Residue replacements in a nanobody against a transglutaminase-like protein

The target was a transglutaminase-like superfamily protein from Virgibacillus chiguensis.

Target sequence: MKKMYIFILLYINLILFDIRLNRRGFNELFSNYSLRYEYPKQLRQVNFTDSRLKKEIETFFEIMDVAIAWYPRKADCLHKTLLGYRYLRKKFSIPVYMVVGVRKFPFEAHAWLKIENDDFFDSEIDTSYLQIILNSNNIVRLGK

Starting nanobody, numbered sequentially rather than by an antibody scheme: EVQLVESGGGLVQAGGSLRLSCVASGINISSNLIAWYRQPPGNERDWVATILPGYIDYADSVKGRFTVSRDNAKNTLYLQMNSLEPEDTATYYCWDWPYDIWGQGTLVTVSS

The two are predicted to dock like this:
């Protein structure tokens, strides 16, 4: 029952994410998420060895992966990264940050989550070859 | 329906210039990561240039000769190509990330 509620919520948020992405474009949406979910500024340190917390996070992202698989539009690393950033900061006060990295040969662009100096999730892609060009911790508020 | 359409290709003499356009419809690309690629005859696609607000980069082979820009009001990406060489002969494509969509391409032929 709780898993079904989470699935429906995440599926709705995939739809809303795509609407916002189509209207604003990637860079505007990345900046908005970075600033909107940086609050509170002093995120509580969470014990990552807490097995109950870890399992709850794993269950959430398993449900997100199922929602992405059933979603009829393309959903990729960007959807998981931005929605994951919102959820992890808002619900658990975990100090993850979002990054976008690129490499030139062949050119690739990817988004993922980091905590401290490490990737938050194990990636199917070797992120060590990517140059980080956007970091949610470095987004500057626009004056107007 | 989501589309990218390239235009502006043609035949040009070595040393000449061309400006390619990539017009988007069905999506707003004003702040997306947009790239130009090219595919020389009989070869794989090669990256040419990328633009995102606050980030512009070029392949070494075109740096200083090619300039990428965008016009957000027209939802259009441009590639200004100067000092063209026969090795620049290729079909040129634009590509949008995160949508991961390609245009149909526009052929550029540089004659010696």
């Amino acid at each position: 029952m709780k898993k079904m509620y989470i699935f429906i919520l995440l599926y709705i948020n995939l739809i809303l994410f795509d609407i916002r992405l189509n209207r604003r474009g990637f860079n505007e949406l990345f900046s908005n998420y970075s600033l909107r979910y940086e609050y509170p500024k002093q995120l509580r340190q969470v014990n990552f060895t807490d097995s109950r917390l870890k399992k709850e996070i794993e269950t959430f992202f398993e449900i997100m992966d199922v929602a992405i698989a059933w979603y009829p539009r393309k959903a990729d690393c960007l959807h998981k990264t931005l929605l994951g950033y919102r959820y992890l900061r808002k619900k658990f006060s975990i100090p993850v940050y979002m990054v976008v990295g690129v490499r030139k040969f062949p050119f690739e662009a990817h988004a993922w989550l980091k905590i401290e100096n490490d990737d938050f999730f194990d990636s199917e892609i070797d992120t060590s070859y990517l140059q980080i060009i956007l970091n949610s911790n470095n987004i500057v508020r626009l004056g107007k | 329906e989501v589309q990218l359409v390239e235009s502006g290709g043609g035949l040009v003499q070595a040393g000449g210039s061309l400006r390619l356009s990539c017009v988007a419809s069905g999506i707003n690309i004003s702040s997306n990561l947009i790239a130009w690629y090219r595919q020389p005859p009989g070869n794989e696609r090669d990256w040419v240039a990328t633009i995102l607000p606050g980030y512009i980069d070029y392949a070494d082979s075109v740096k200083g000769r090619f300039t990428v820009s965008r016009d957000n009001a027209k939802n259009t990406l441009y590639l200004q190509m100067n000092s063209l060489e026969p090795e620049d002969t290729a079909t040129y494509y634009c590509w949008d990330w995160p949508y991961d969509i390609w245009g149909q391409g526009t052929l550029v032929t540089v004659s010696s």

All structures and binding outcomes here were computed, not measured.

The first trial combined Y99N and D100Y in the binder's CDR3. Tyr99 had packed against the target's Leu21 and hydrogen-bonded to its Asn22 backbone, while Asp100 had formed a salt bridge with target Lys74. The pair was predicted to favor binding and became the baseline. Asn99 only grazed the target, but Tyr100 lay against Lys74 and hydrogen-bonded to target Asp76. Those contacts may have outweighed the lost ones, though neither replacement was tested alone.

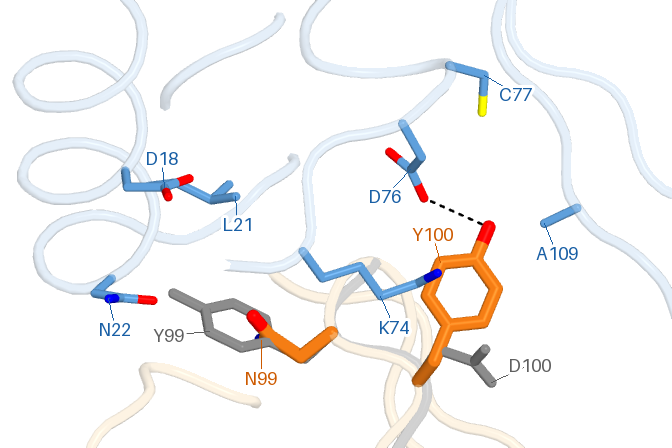
Y99N and D100Y near target Leu21, Asn22, Lys74 and Asp76, with old side chains gray, new ones orange and target residues blue. Only one of the repeated predictions is pictured each time, with dashes for its possible hydrogen bonds; the discussion ignores those that don't recur across predictions.

Next came S31I in CDR1, where Ser31 had hydrogen-bonded to the target backbone at Arg24, Asn27 and Glu28. The bottom line was much poorer predicted binding. No reliable pose emerged, plausibly because isoleucine's branched, nonpolar side chain cannot hydrogen-bond to that backbone.

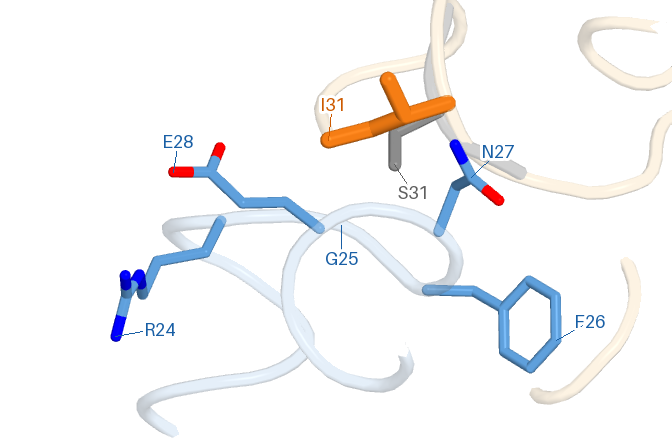
S31I beside target Arg24 through Glu28.

Y100L replaced the CDR3 tyrosine that touched target Lys74 and Asp76. This binder was predicted to roughly match the baseline, which kept Tyr100. Leu100 still packed on Lys74 without bonding to Asp76, and binder Ile27 gained contact with target Asn22. The tyrosine's hydrogen bond therefore seemed dispensable.

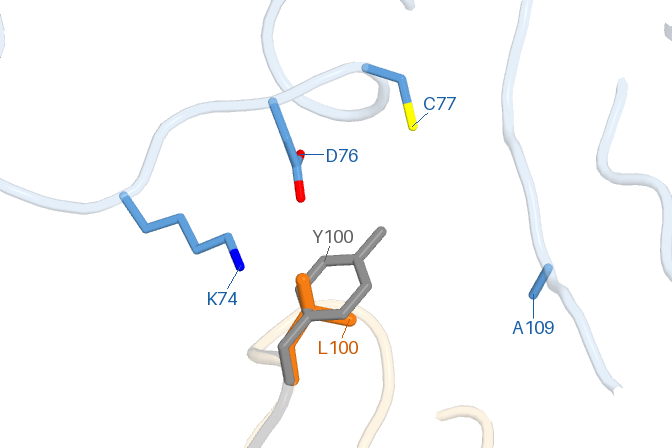
Y100L near target Lys74 and Asp76.

S31D was then paired with Y55W in CDR2. Ser31 had bonded to the target backbone, and Tyr55 had rested on target Val102 and Ile133. With both replacements, the complex was expected to form less readily. Trp55 kept the same partners, while Asp31 made backbone-to-backbone bonds but lost serine's side-chain bonds. That loss was a plausible cause, though the tryptophan could also have contributed.

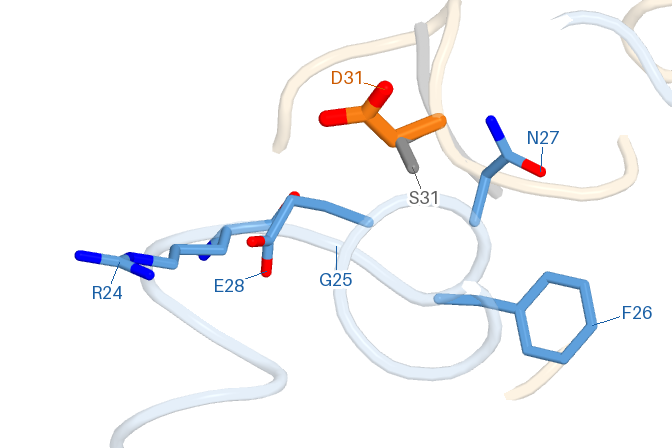
S31D beside target Arg24 through Glu28.

P98R changed a CDR3 proline that had nestled against the target's Leu21, Phe26 and Leu78. It was predicted to be unfavorable for binding. Arg98 kept the Leu21 contact, formed a salt bridge with target Asp18 and hydrogen-bonded to Asn22, but approached the target's positively charged Arg73. Contacts shifted elsewhere too, with binder Leu52 leaving Phe26. A long, charged side chain apparently suited this hydrophobic patch poorly, despite its new bonds.

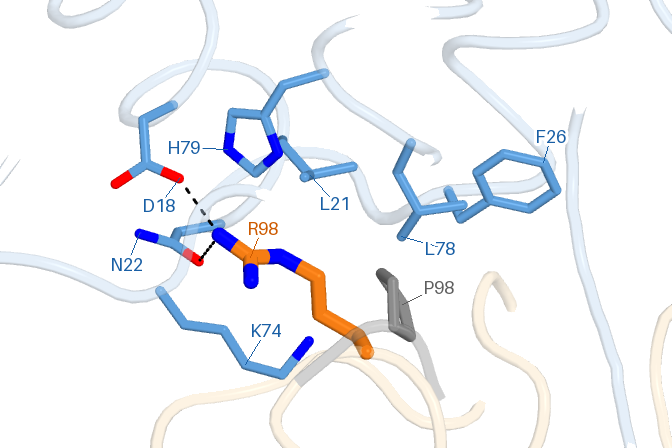
P98R among target Asp18, Leu21, Asn22, Phe26 and Leu78.

L52F altered a CDR2 leucine that had touched target Phe26 and Leu134. The net result was improved predicted binding, and Phe52 joined the baseline. The ring kept both partners and also reached target Asn27 and Ile133, while binder Ser31 gained a bond to the Phe26 backbone. The broader side chain probably covered this mostly hydrophobic surface more completely.

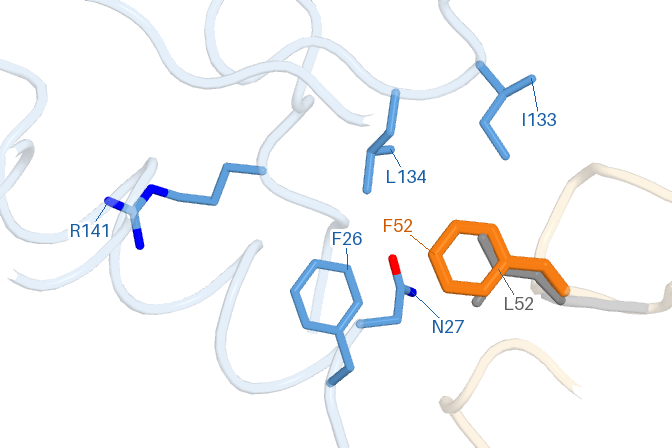
L52F against target Phe26, Asn27, Ile133 and Leu134.

N28S replaced a CDR1 asparagine whose backbone had hydrogen-bonded to that of target Asn22. The resulting binder was predicted to perform about as well as the baseline, so Asn28 stayed. Ser28 made no lasting contact, suggesting that the bond had contributed little.

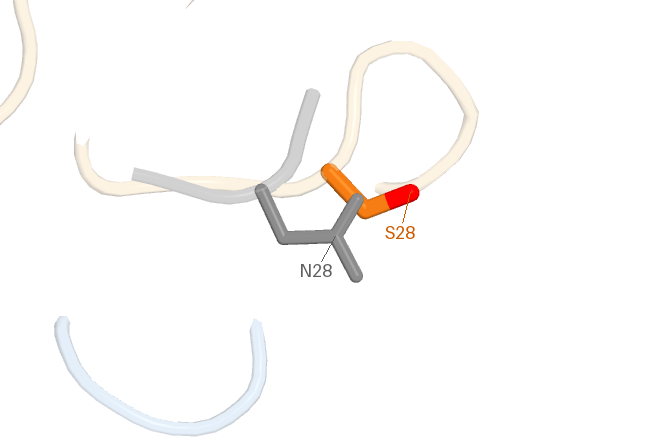
N28S, with the old binder laid onto the new pose and no target residue close enough to draw.

F52V and D57E were tried together in CDR2. Phe52 had spanned target Phe26, Asn27, Ile133 and Leu134, and Asp57 had formed a salt bridge with target Lys104. The changed binder was expected to form its complex less readily. Val52 no longer reached Ile133 or Leu134, and Glu57, despite keeping the negative charge, only brushed Lys104. Either loss could have accounted for the decline.

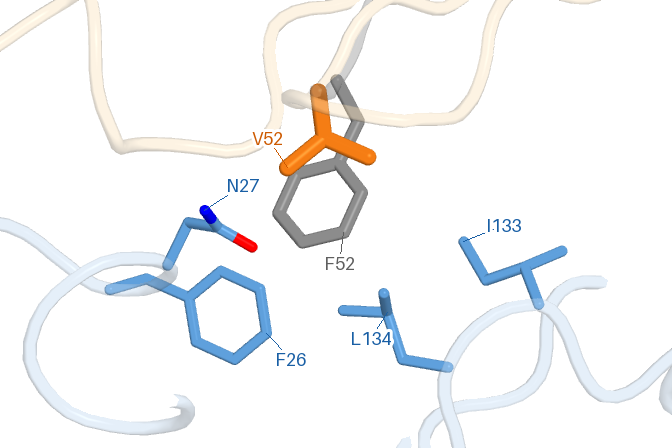
F52V near target Phe26, Asn27, Ile133 and Leu134.

T50K changed a CDR2 threonine that had sat against target Phe107. It was predicted to be highly unfavorable for binding. No dependable pose was found, so the cause was uncertain. Lysine may have been too long for the space, and its charge could have been repelled by the target's nearby Lys104.

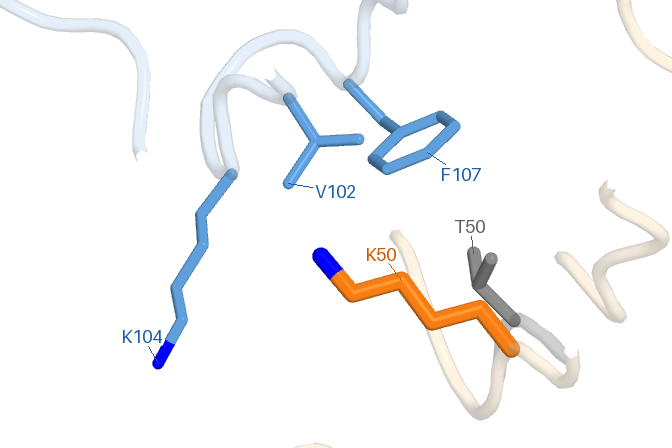
T50K near target Val102, Lys104 and Phe107.

W97F replaced a CDR3 tryptophan that had packed against target Phe26, Val100, Ala109, His110 and Ala111 and hydrogen-bonded to the Ala109 backbone. The upshot was poorer predicted binding. Phe97 touched only Leu78, Ala109 and His110, and binder Ser31 and Trp95 also lost contacts. Phenylalanine is smaller and lacks tryptophan's ring NH, so it likely sacrificed both fit and hydrogen bonding.

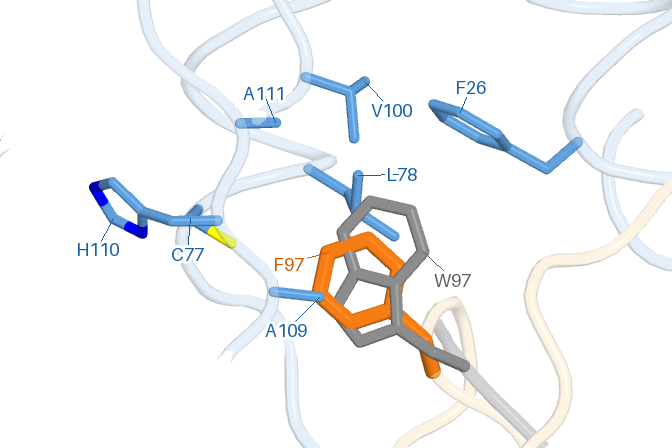
W97F among target Phe26, Leu78, Val100 and Ala109 through Ala111.

S31K and L33W came together in CDR1. Ser31 had bonded to the target backbone from Phe26 to Glu28, and Leu33 had leaned on target Phe107. This binder was predicted to fall far short of the baseline. It had no trustworthy pose. Either larger side chain might have crowded the interface, and their effects could not be separated.

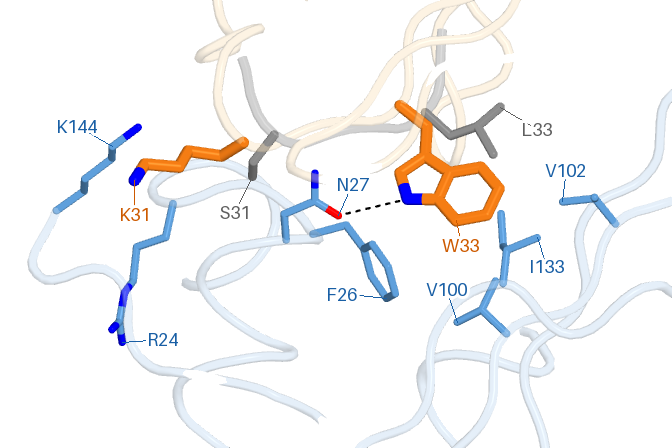
S31K and L33W, with target residues including Arg24, Phe26, Asn27 and Val102.

S31E again replaced the serine that bonded to the target's Phe26 to Glu28 backbone. The complex was expected to form about as readily as before, and the baseline kept Ser31. Glu31 packed on target Gly25, made backbone-to-backbone bonds with Phe26 and Asn27, and still bonded to the Glu28 backbone, despite lying near that residue's negative charge. Preserving much of the network may explain why a longer side chain was tolerated.

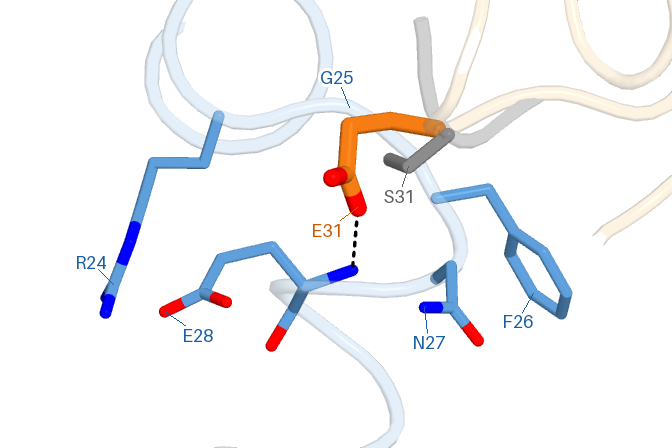
S31E beside target Arg24 through Glu28.

I27L in CDR1 was combined with D57G in CDR2. Ile27 had only skimmed target Asn22, whereas Asp57 had packed against target Lys104 and paired with its charge. Together they were predicted to be unfavorable for binding. Neither new residue held a steady contact. The lost salt bridge was the likelier cause, although it was not tested separately.

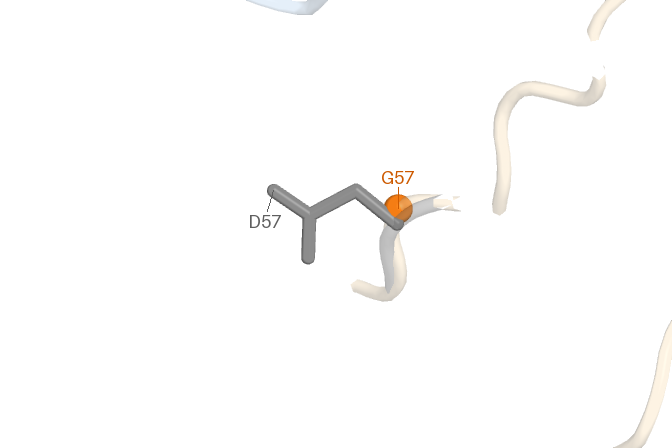
D57G, with the old binder laid onto the new pose and no target residue close enough to draw.

P98A revisited the CDR3 proline lying against target Leu21, Phe26 and Leu78. The bottom line was better predicted binding, and Ala98 entered the baseline. Alanine touched only Leu21, but binder Trp97 now reached Leu78 and binder Asn99 hydrogen-bonded to target Asn22. A small residue without proline's backbone constraint may have let its neighbors settle closer, without the bulk and charge that arginine had brought.

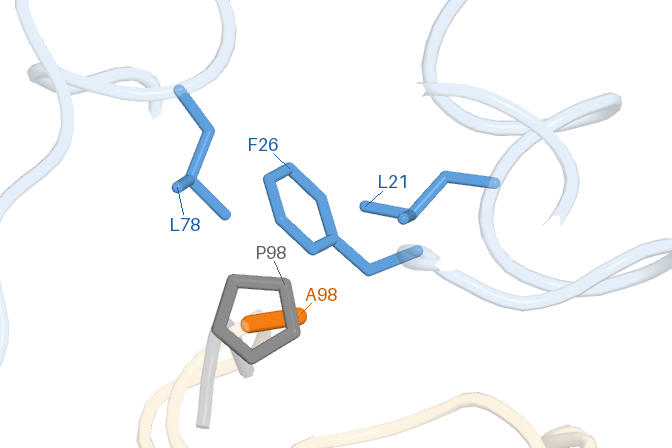
P98A near target Leu21, Phe26 and Leu78.

S31H replaced the CDR1 serine, which by then bonded to the target backbone from Gly25 through Glu28. This binder was predicted to underperform the baseline, so the serine stayed. His31 merely packed on target Asn27, which binder Phe52 and Pro53 no longer touched. The rigid ring probably could not reproduce the hydrogen bonds that serine made and glutamate had partly preserved.

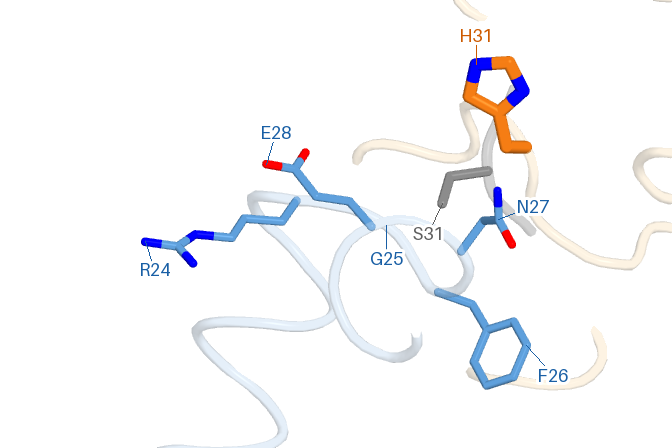
S31H beside target Arg24 through Glu28.

The best design overall carried L52F, P98A, Y99N and D100Y. It was predicted to bind far better than the starting nanobody, with a confidently modelled interface.

Final sequence: EVQLVESGGGLVQAGGSLRLSCVASGINISSNLIAWYRQPPGNERDWVATIFPGYIDYADSVKGRFTVSRDNAKNTLYLQMNSLEPEDTATYYCWDWANYIWGQGTLVTVSS

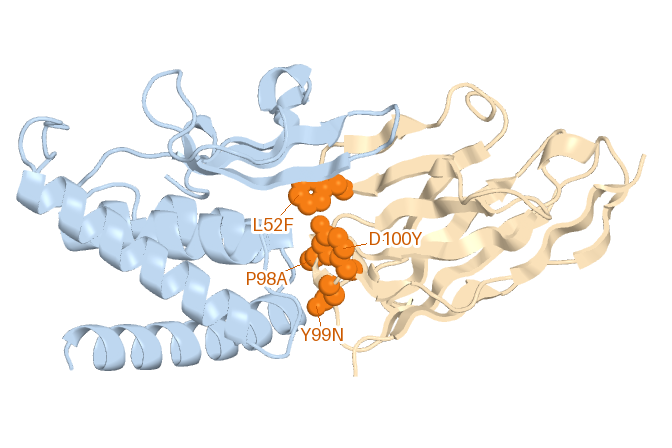
The whole final complex, with the target pale blue, the binder pale orange and side chains that differ from the start shown as orange spheres.

Overall, the predictions favored large aromatic side chains at two binder positions: tryptophan at 97, against the target's Phe26, Leu78, Val100 and Ala109 through Ala111, and phenylalanine at 52, across its Phe26, Asn27, Ile133 and Leu134. Binder position 31 called for hydrogen bonds to the target's Gly25 through Glu28 backbone, which serine supplied and glutamate matched in outcome. A small alanine suited position 98, and tyrosine or leucine served at 100 against target Lys74, alongside asparagine at 99. The predictions also supported keeping binder Thr50 against target Phe107 and, on evidence from paired replacements only, binder Asp57 opposite target Lys104.

The replacements to avoid, according to the predictions, were isoleucine or histidine at binder position 31, lysine at 50, phenylalanine at 97 and arginine at 98. Aspartate or lysine at 31, tryptophan at 33 or 55, valine at 52, leucine at 27, and glutamate or glycine at 57 appeared only in unfavorable pairs, so their individual effects remained uncertain.